The starting design is a 68-residue minibinder that lays two helices across the β-sheet of its target, the CRISPR-associated endoribonuclease Cas2.

Target sequence: MYVLIVYDVEEKRVAKVNKFLKTYLNWVQNSVFEGELTEAQLNRIVLWFKGHLDLECDSVLIYTASSEKWLSKRVIGVEKNSTDNIL

Starting design: NPLSPEERRERQKRFWEAALKDLRAYAKEVIERAKGASRREAARVRRRMASLIDEPLREYLKRFYGIN

Folding the sequences together gives this model.
Amino acid sequence: MYVLIVYDVEEKRVAKVNKFLKTYLNWVQNSVFEGELTEAQLNRIVLWFKGHLDLECDSVLIYTASSEKWLSKRVIGVEKNSTDNIL
Amino acid sequence: NPLSPEERRERQKRFWEAALKDLRAYAKEVIERAKGASRREAARVRRRMASLIDEPLREYLKRFYGIN
């Protein structure tokens, strides 16, 4: 599946998140990563975020595209937008 | 199911267009919510949201997908 990850994390965690995502995805700029992932890889990334971020002040937006659904959205941490899917 | 290079690029363009639309709406909402905070906090939030869609990302999308 094709994935876009955008994160808004506290400065003290930015470098760690950047280093981690570089092992899975292509760095586009700043806090933006994109690439192809399996579901297992995405699940590992989600678990890593939940274990390493402060979910009360960090936010991660994950956009995915599959053969059946051309855009899905999921949020980890502070949700500042109530929409889980964009159609 | 293999897509031609042109079909794959067009599909990725539509994905990026939709994701950018949502990301802009997200940034706008966060900035709006911050207007009730201190001036310092609101300014910090505006700078943070601006960095999500800045010139390097726009140049990347324009170069690779033709998105302005």

On the binder's first helix, Phe15 and Trp16 cover target Tyr2 and Leu4, while Asp22 pairs with target Lys73. On the second, Arg48 forms a salt bridge with target Asp8. Throughout, residues belong to the binder unless marked as the target's. All structures and binding changes here are computed by a model, not measured.

Problem 1. Tyr26 rests against target Leu61 and Lys80, and Arg48 pairs with target Asp8. Does Y26F+R48Y reduce predicted binding?

Solution. Yes, sharply, and the model cannot place the binder reliably. Losing the salt bridge may be responsible, but the hydroxyl of Tyr26 disappears in the same trial.

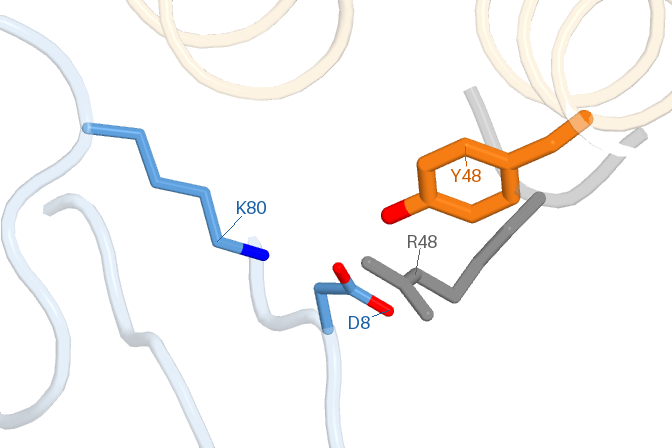
R48Y is overlaid on the earlier pose near target Asp8 and Lys80, with the old side chain gray, the new one orange and target residues blue. Each close-up shows one of several predicted models, with close polar atoms joined by dashes; the text goes by what most predictions agree on, which may be fewer bonds.

Problem 2. Asp22 hydrogen-bonds to target Tyr63 and pairs with target Lys73. How does D22F alter the interaction?

Solution. The predicted interaction is greatly diminished, with no dependable pose. A bulky phenyl ring can make neither polar contact, which probably explains the loss.

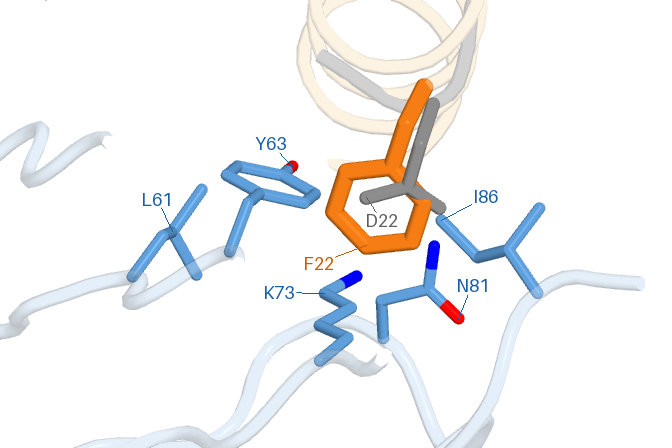
D22F is overlaid on the earlier pose beside target Tyr63, Lys73 and Ile86.

Problem 3. Arg33 hydrogen-bonds to the backbone of target Lys80, and Leu52 grazes target Val6 and Tyr7. Would dropping R33E+L52Q mean missing a better binder?

Solution. No, predicted binding declines steeply, and the placement is uncertain. Glutamate cannot donate arginine's hydrogen bond, and glutamine brings an amide near a nonpolar patch. Either could hurt.

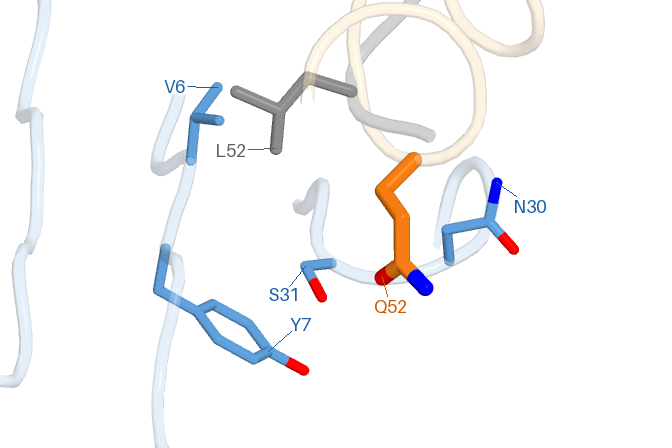
L52Q is shown with target Val6, Tyr7, Asn30 and Ser31.

Problem 4. Arg14 only brushes target Trp70, as Leu52 does target Val6. After R14Y+L52D, does binding go down?

Solution. Yes, predicted binding falls a long way, and no clear pose emerges. A carboxylate at position 52 may be costly to shield from water, although this trial does not isolate it.

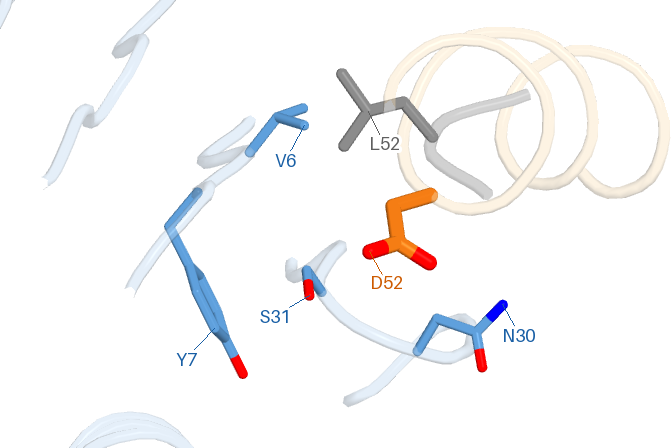
L52D is shown with target Val6, Tyr7, Asn30 and Ser31.

Problem 5. Glu55 and Glu59, on the second helix, make no lasting contact with the target. Does E55K+E59A reduce binding?

Solution. No, it increases predicted binding, and this variant becomes the running best. Neither new residue holds a steady contact, so contacts do not explain the gain. Shedding negative charge may ease the approach to acidic target residues such as Asp8.

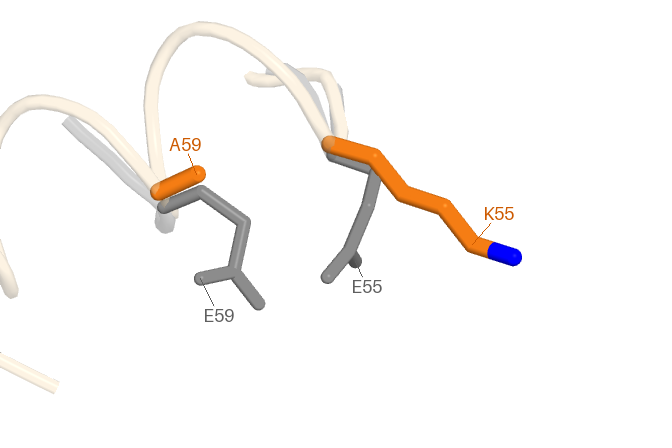
E55K+E59A is shown, with no target residue close enough to draw.

Problem 6. Leu23 sits against target Val6, while Asp54 skims target Gln29 and Asn30. How does L23E+D54L alter the interaction?

Solution. The computed interaction is much weaker, and the pose is unresolved. Putting a charge against the target's valine is a plausible cause, though D54L may contribute.

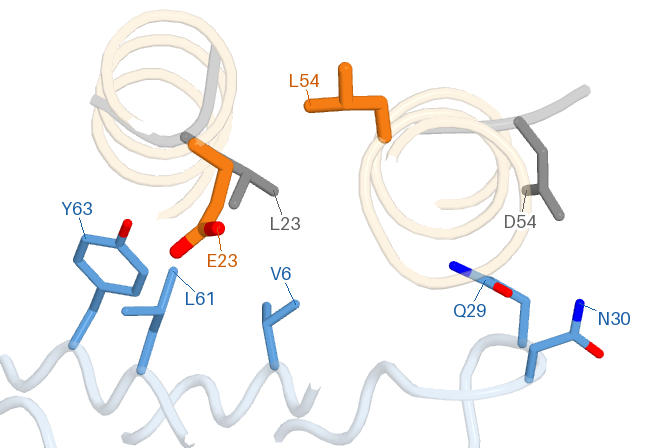
L23E+D54L is overlaid on the earlier pose near target Val6, Gln29 and Asn30.

Problem 7. Tyr26 still lies on target Leu61 and Lys80, and Arg48 pairs with target Asp8. Would leaving out Y26E+R48K mean missing a better binder?

Solution. No, it is predicted to bind far worse, without a reliable placement. Because lysine keeps the positive charge, suspicion falls on the lost aromatic ring, but arginine's reach could matter too.

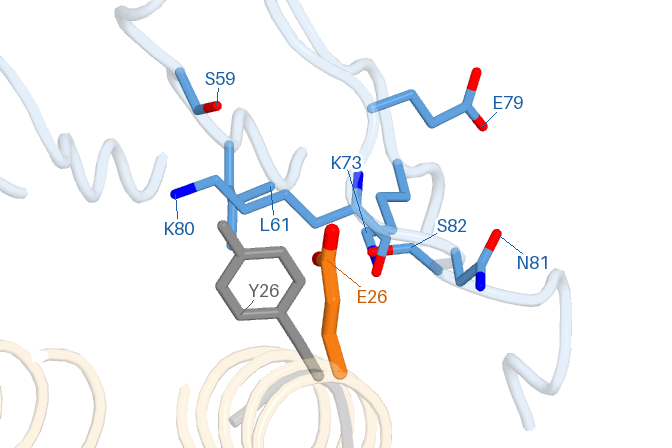
Y26E is overlaid on the earlier pose near target Leu61, Lys73 and Lys80.

Problem 8. Pro56, within the second helix, touches target Gln29. After P56L, does binding go down?

Solution. Yes, predicted binding drops heavily, leaving no trustworthy pose to inspect. As the helix currently sits, there may be no suitable space for the larger leucine.

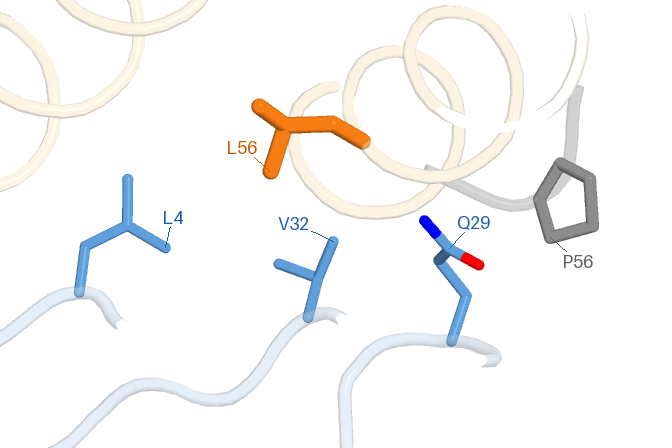
P56L is overlaid on the earlier pose near target Leu4, Gln29 and Val32.

Problem 9. Leu23 contacts target Val6. Does L23M reduce binding?

Solution. No, predicted binding holds, and the running best stays unchanged. Met23 leans on target Tyr63 instead, while Trp16 moves its hydrogen bond from target Tyr2 to target Glu34. The site seems to accept another nonpolar side chain of similar size.

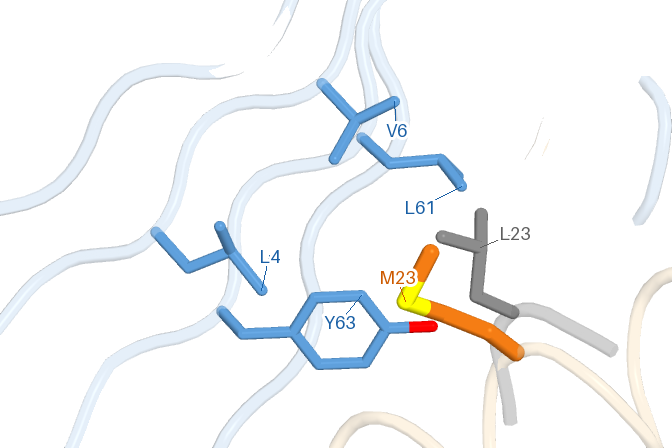
L23M is shown among target Leu4, Val6, Leu61 and Tyr63.

Problem 10. Tyr26 meets target Leu61 and Lys80, while Tyr60 touches target Val28 and hydrogen-bonds to target Glu34. How does Y26W+Y60D alter the interaction?

Solution. The modelled interaction is severely diminished, with no settled pose. Tryptophan may be too large, or aspartate may repel target Glu34.

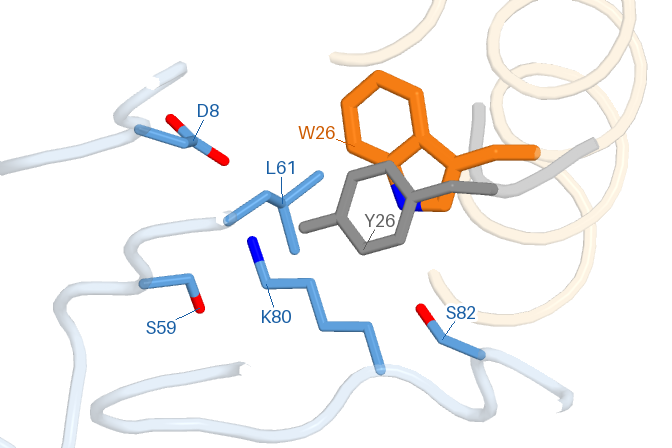
Y26W is overlaid on the earlier pose near target Asp8, Leu61 and Lys80.

Problem 11. On the second helix, Ala42 has no steady partner and Asp54 lightly touches target Gln29 and Asn30. Would dropping A42R+D54T mean missing a better binder?

Solution. Yes, it is predicted to bind far better and becomes the running best. Neither new residue makes a lasting contact, but the binder shifts. Trp16 gains target Val28 and Val32, and Leu23 leaves target Val6 and forms a backbone hydrogen bond with target Tyr63. Arg48 gives up its salt bridge to target Asp8. The new seating probably underlies the gain, which cannot be assigned to either mutation alone.

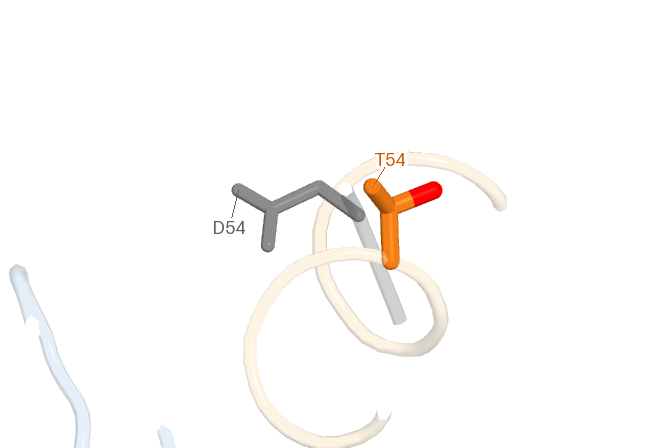
D54T is shown with the old binder overlaid on the new pose and no target residue close enough to draw.

Problem 12. Ala18, on the first helix, touches target Trp70. After A18M, does binding go down?

Solution. Yes, predicted binding goes down. Met18 reaches both target Trp70 and Leu71, but Trp16 loses target Val28, and Arg48 replaces Lys55 in a salt bridge with target Asp8. The added bulk may pull the binder away from better contacts elsewhere.

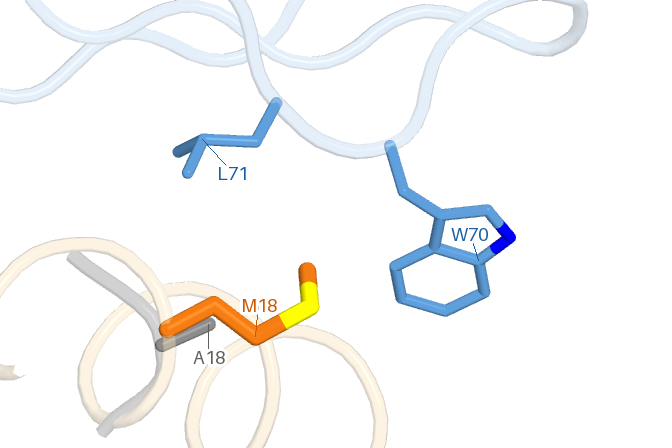
A18M is shown beside target Trp70 and Leu71.

Problem 13. In the running best, Pro56 now rests on target Val6. Does P56L reduce binding here?

Solution. No, it increases predicted binding and is carried forward. Leu56 settles against target Leu4, Ala19 gains a backbone hydrogen bond to target Tyr63, and Tyr26 gains target Lys73 and Val78, although Arg48 loses target Val78 and Glu79. The contrast with trial 8 suggests that the shifted pose gives leucine a hydrophobic surface it can use.

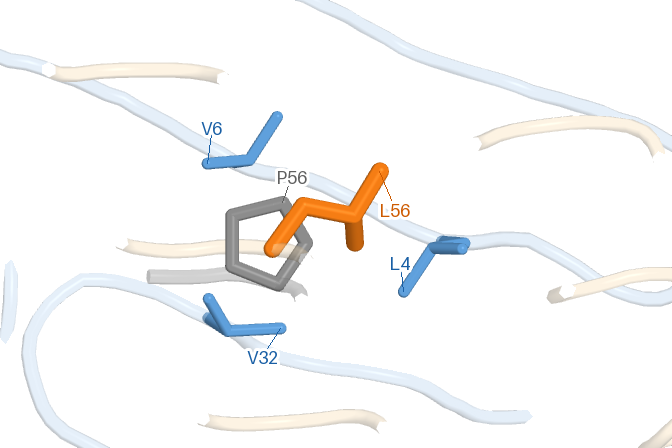
P56L is shown with target Leu4, Val6 and Val32.

Problem 14. Asp22 bonds with target Tyr63 and Lys73, and Leu52 lies along target Val6, Tyr7 and Asp8. How does D22N+L52H alter the interaction?

Solution. The predicted interaction is essentially unaltered, so neither mutation is kept. Asn22 hydrogen-bonds to both former partners, suggesting that polar bonding can stand in for the salt bridge. His52 leaves target Val6, touches target Leu61 and hydrogen-bonds to target Ser59. The two effects could also offset each other.

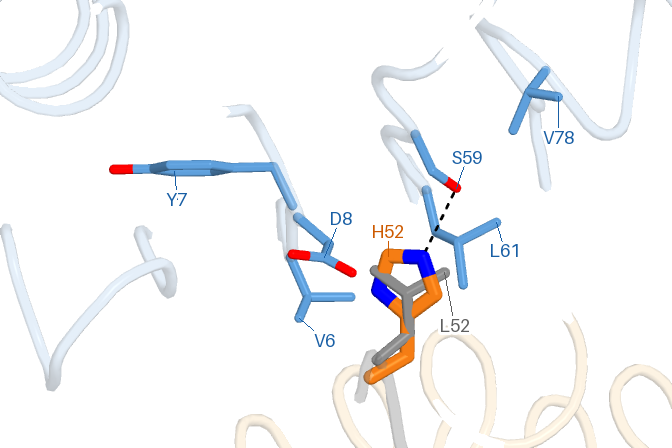
L52H is shown with target Val6, Tyr7, Asp8, Ser59 and Leu61.

Problem 15. Lys55 now bonds to target Asp8 and the backbone of target Tyr7. Lys62 bonds to the backbone of target Val28 and touches target Gln29. Would skipping K55N+K62Y mean missing a better binder?

Solution. No, it is expected to bind about the same, and the running best stands. Asn55 keeps the backbone bond without the salt bridge, and Tyr62 keeps only target Gln29. New contacts, from Arg11 to target Trp70 and Ser51 to target Asp8, may compensate.

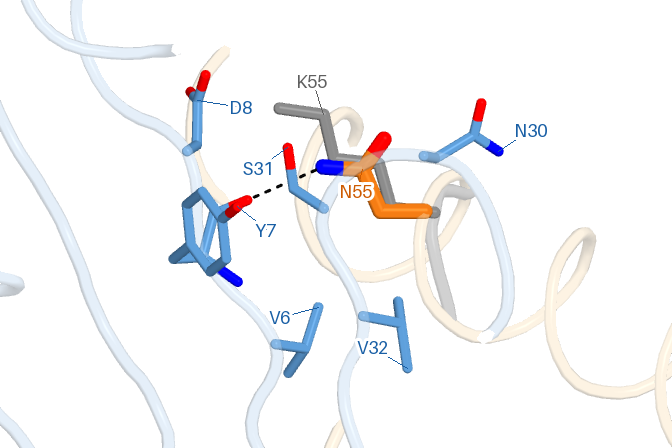
K55N is shown near target Tyr7, Asp8 and Ser31.

Problem 16. Trp16 hydrogen-bonds to target Tyr2 and covers target Leu4, Val28, Val32 and Glu34, while Ala19 meets target Tyr63. After W16F+A19V, does binding go down?

Solution. No, predicted binding stays level, and the pair is not kept. Phe16 retains only target Leu4, while Val19 touches target Leu4 and Tyr63. The larger valine may make up for the smaller ring.

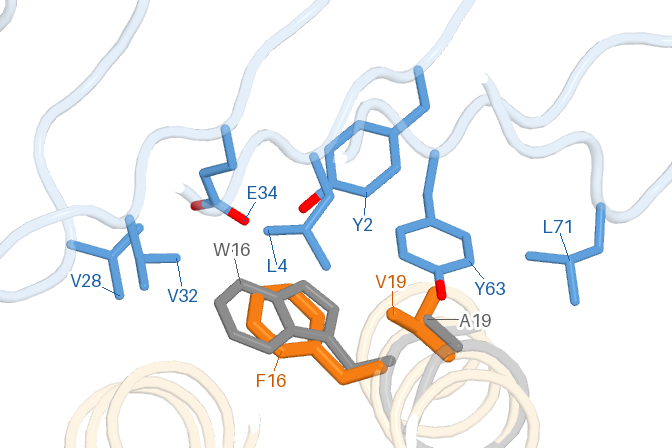
W16F+A19V is shown with target Tyr2, Leu4, Val28, Val32 and Tyr63.

Problem 17. Trp16 covers that same patch, and Arg63 lies against target Val28. Does W16M+R63M reduce binding?

Solution. Yes, predicted binding is far weaker, and no convincing pose is found. Position 16 may need an aromatic ring, although the loss of Arg63 could share the blame.

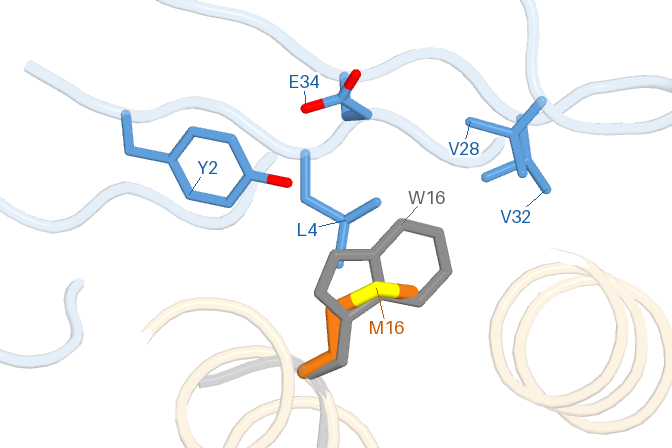
W16M is overlaid on the earlier pose near target Tyr2, Leu4, Val28, Val32 and Glu34.

The best design overall comes from trial 13. It carries A42R+D54T+E55K+P56L+E59A and is predicted to bind far better than the start, with a confidently modelled interface.

Final design: NPLSPEERRERQKRFWEAALKDLRAYAKEVIERAKGASRRERARVRRRMASLITKLLRAYLKRFYGIN

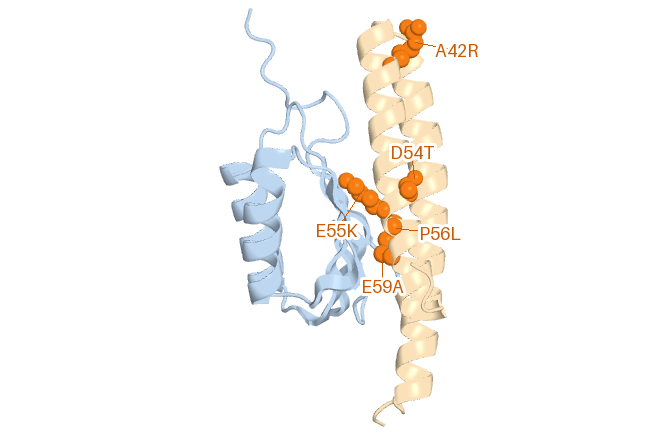
The final complex is shown with the target pale blue, the binder pale orange and side chains that differ from the start as orange spheres.

The predictions favor a binder that covers the target's sheet with nonpolar side chains: aromatics at 15 and 16 over target Tyr2 and Leu4, leucine or methionine at 23, and tyrosine at 26 against target Leu61. Leucine helps at 56 only in the pose that accompanies Arg42 and Thr54. Around this core, they favor a hydrogen-bonding residue at 22 for target Tyr63 and Lys73, a small residue at 18, and a less acidic second helix, with position 55 bonding to the target's backbone.

They disfavor bulk at 18 and 22. On the weaker evidence of paired mutations, they also disfavor acidic residues at 23, 26, 33, 52 and 60, and the loss of the ring at 16.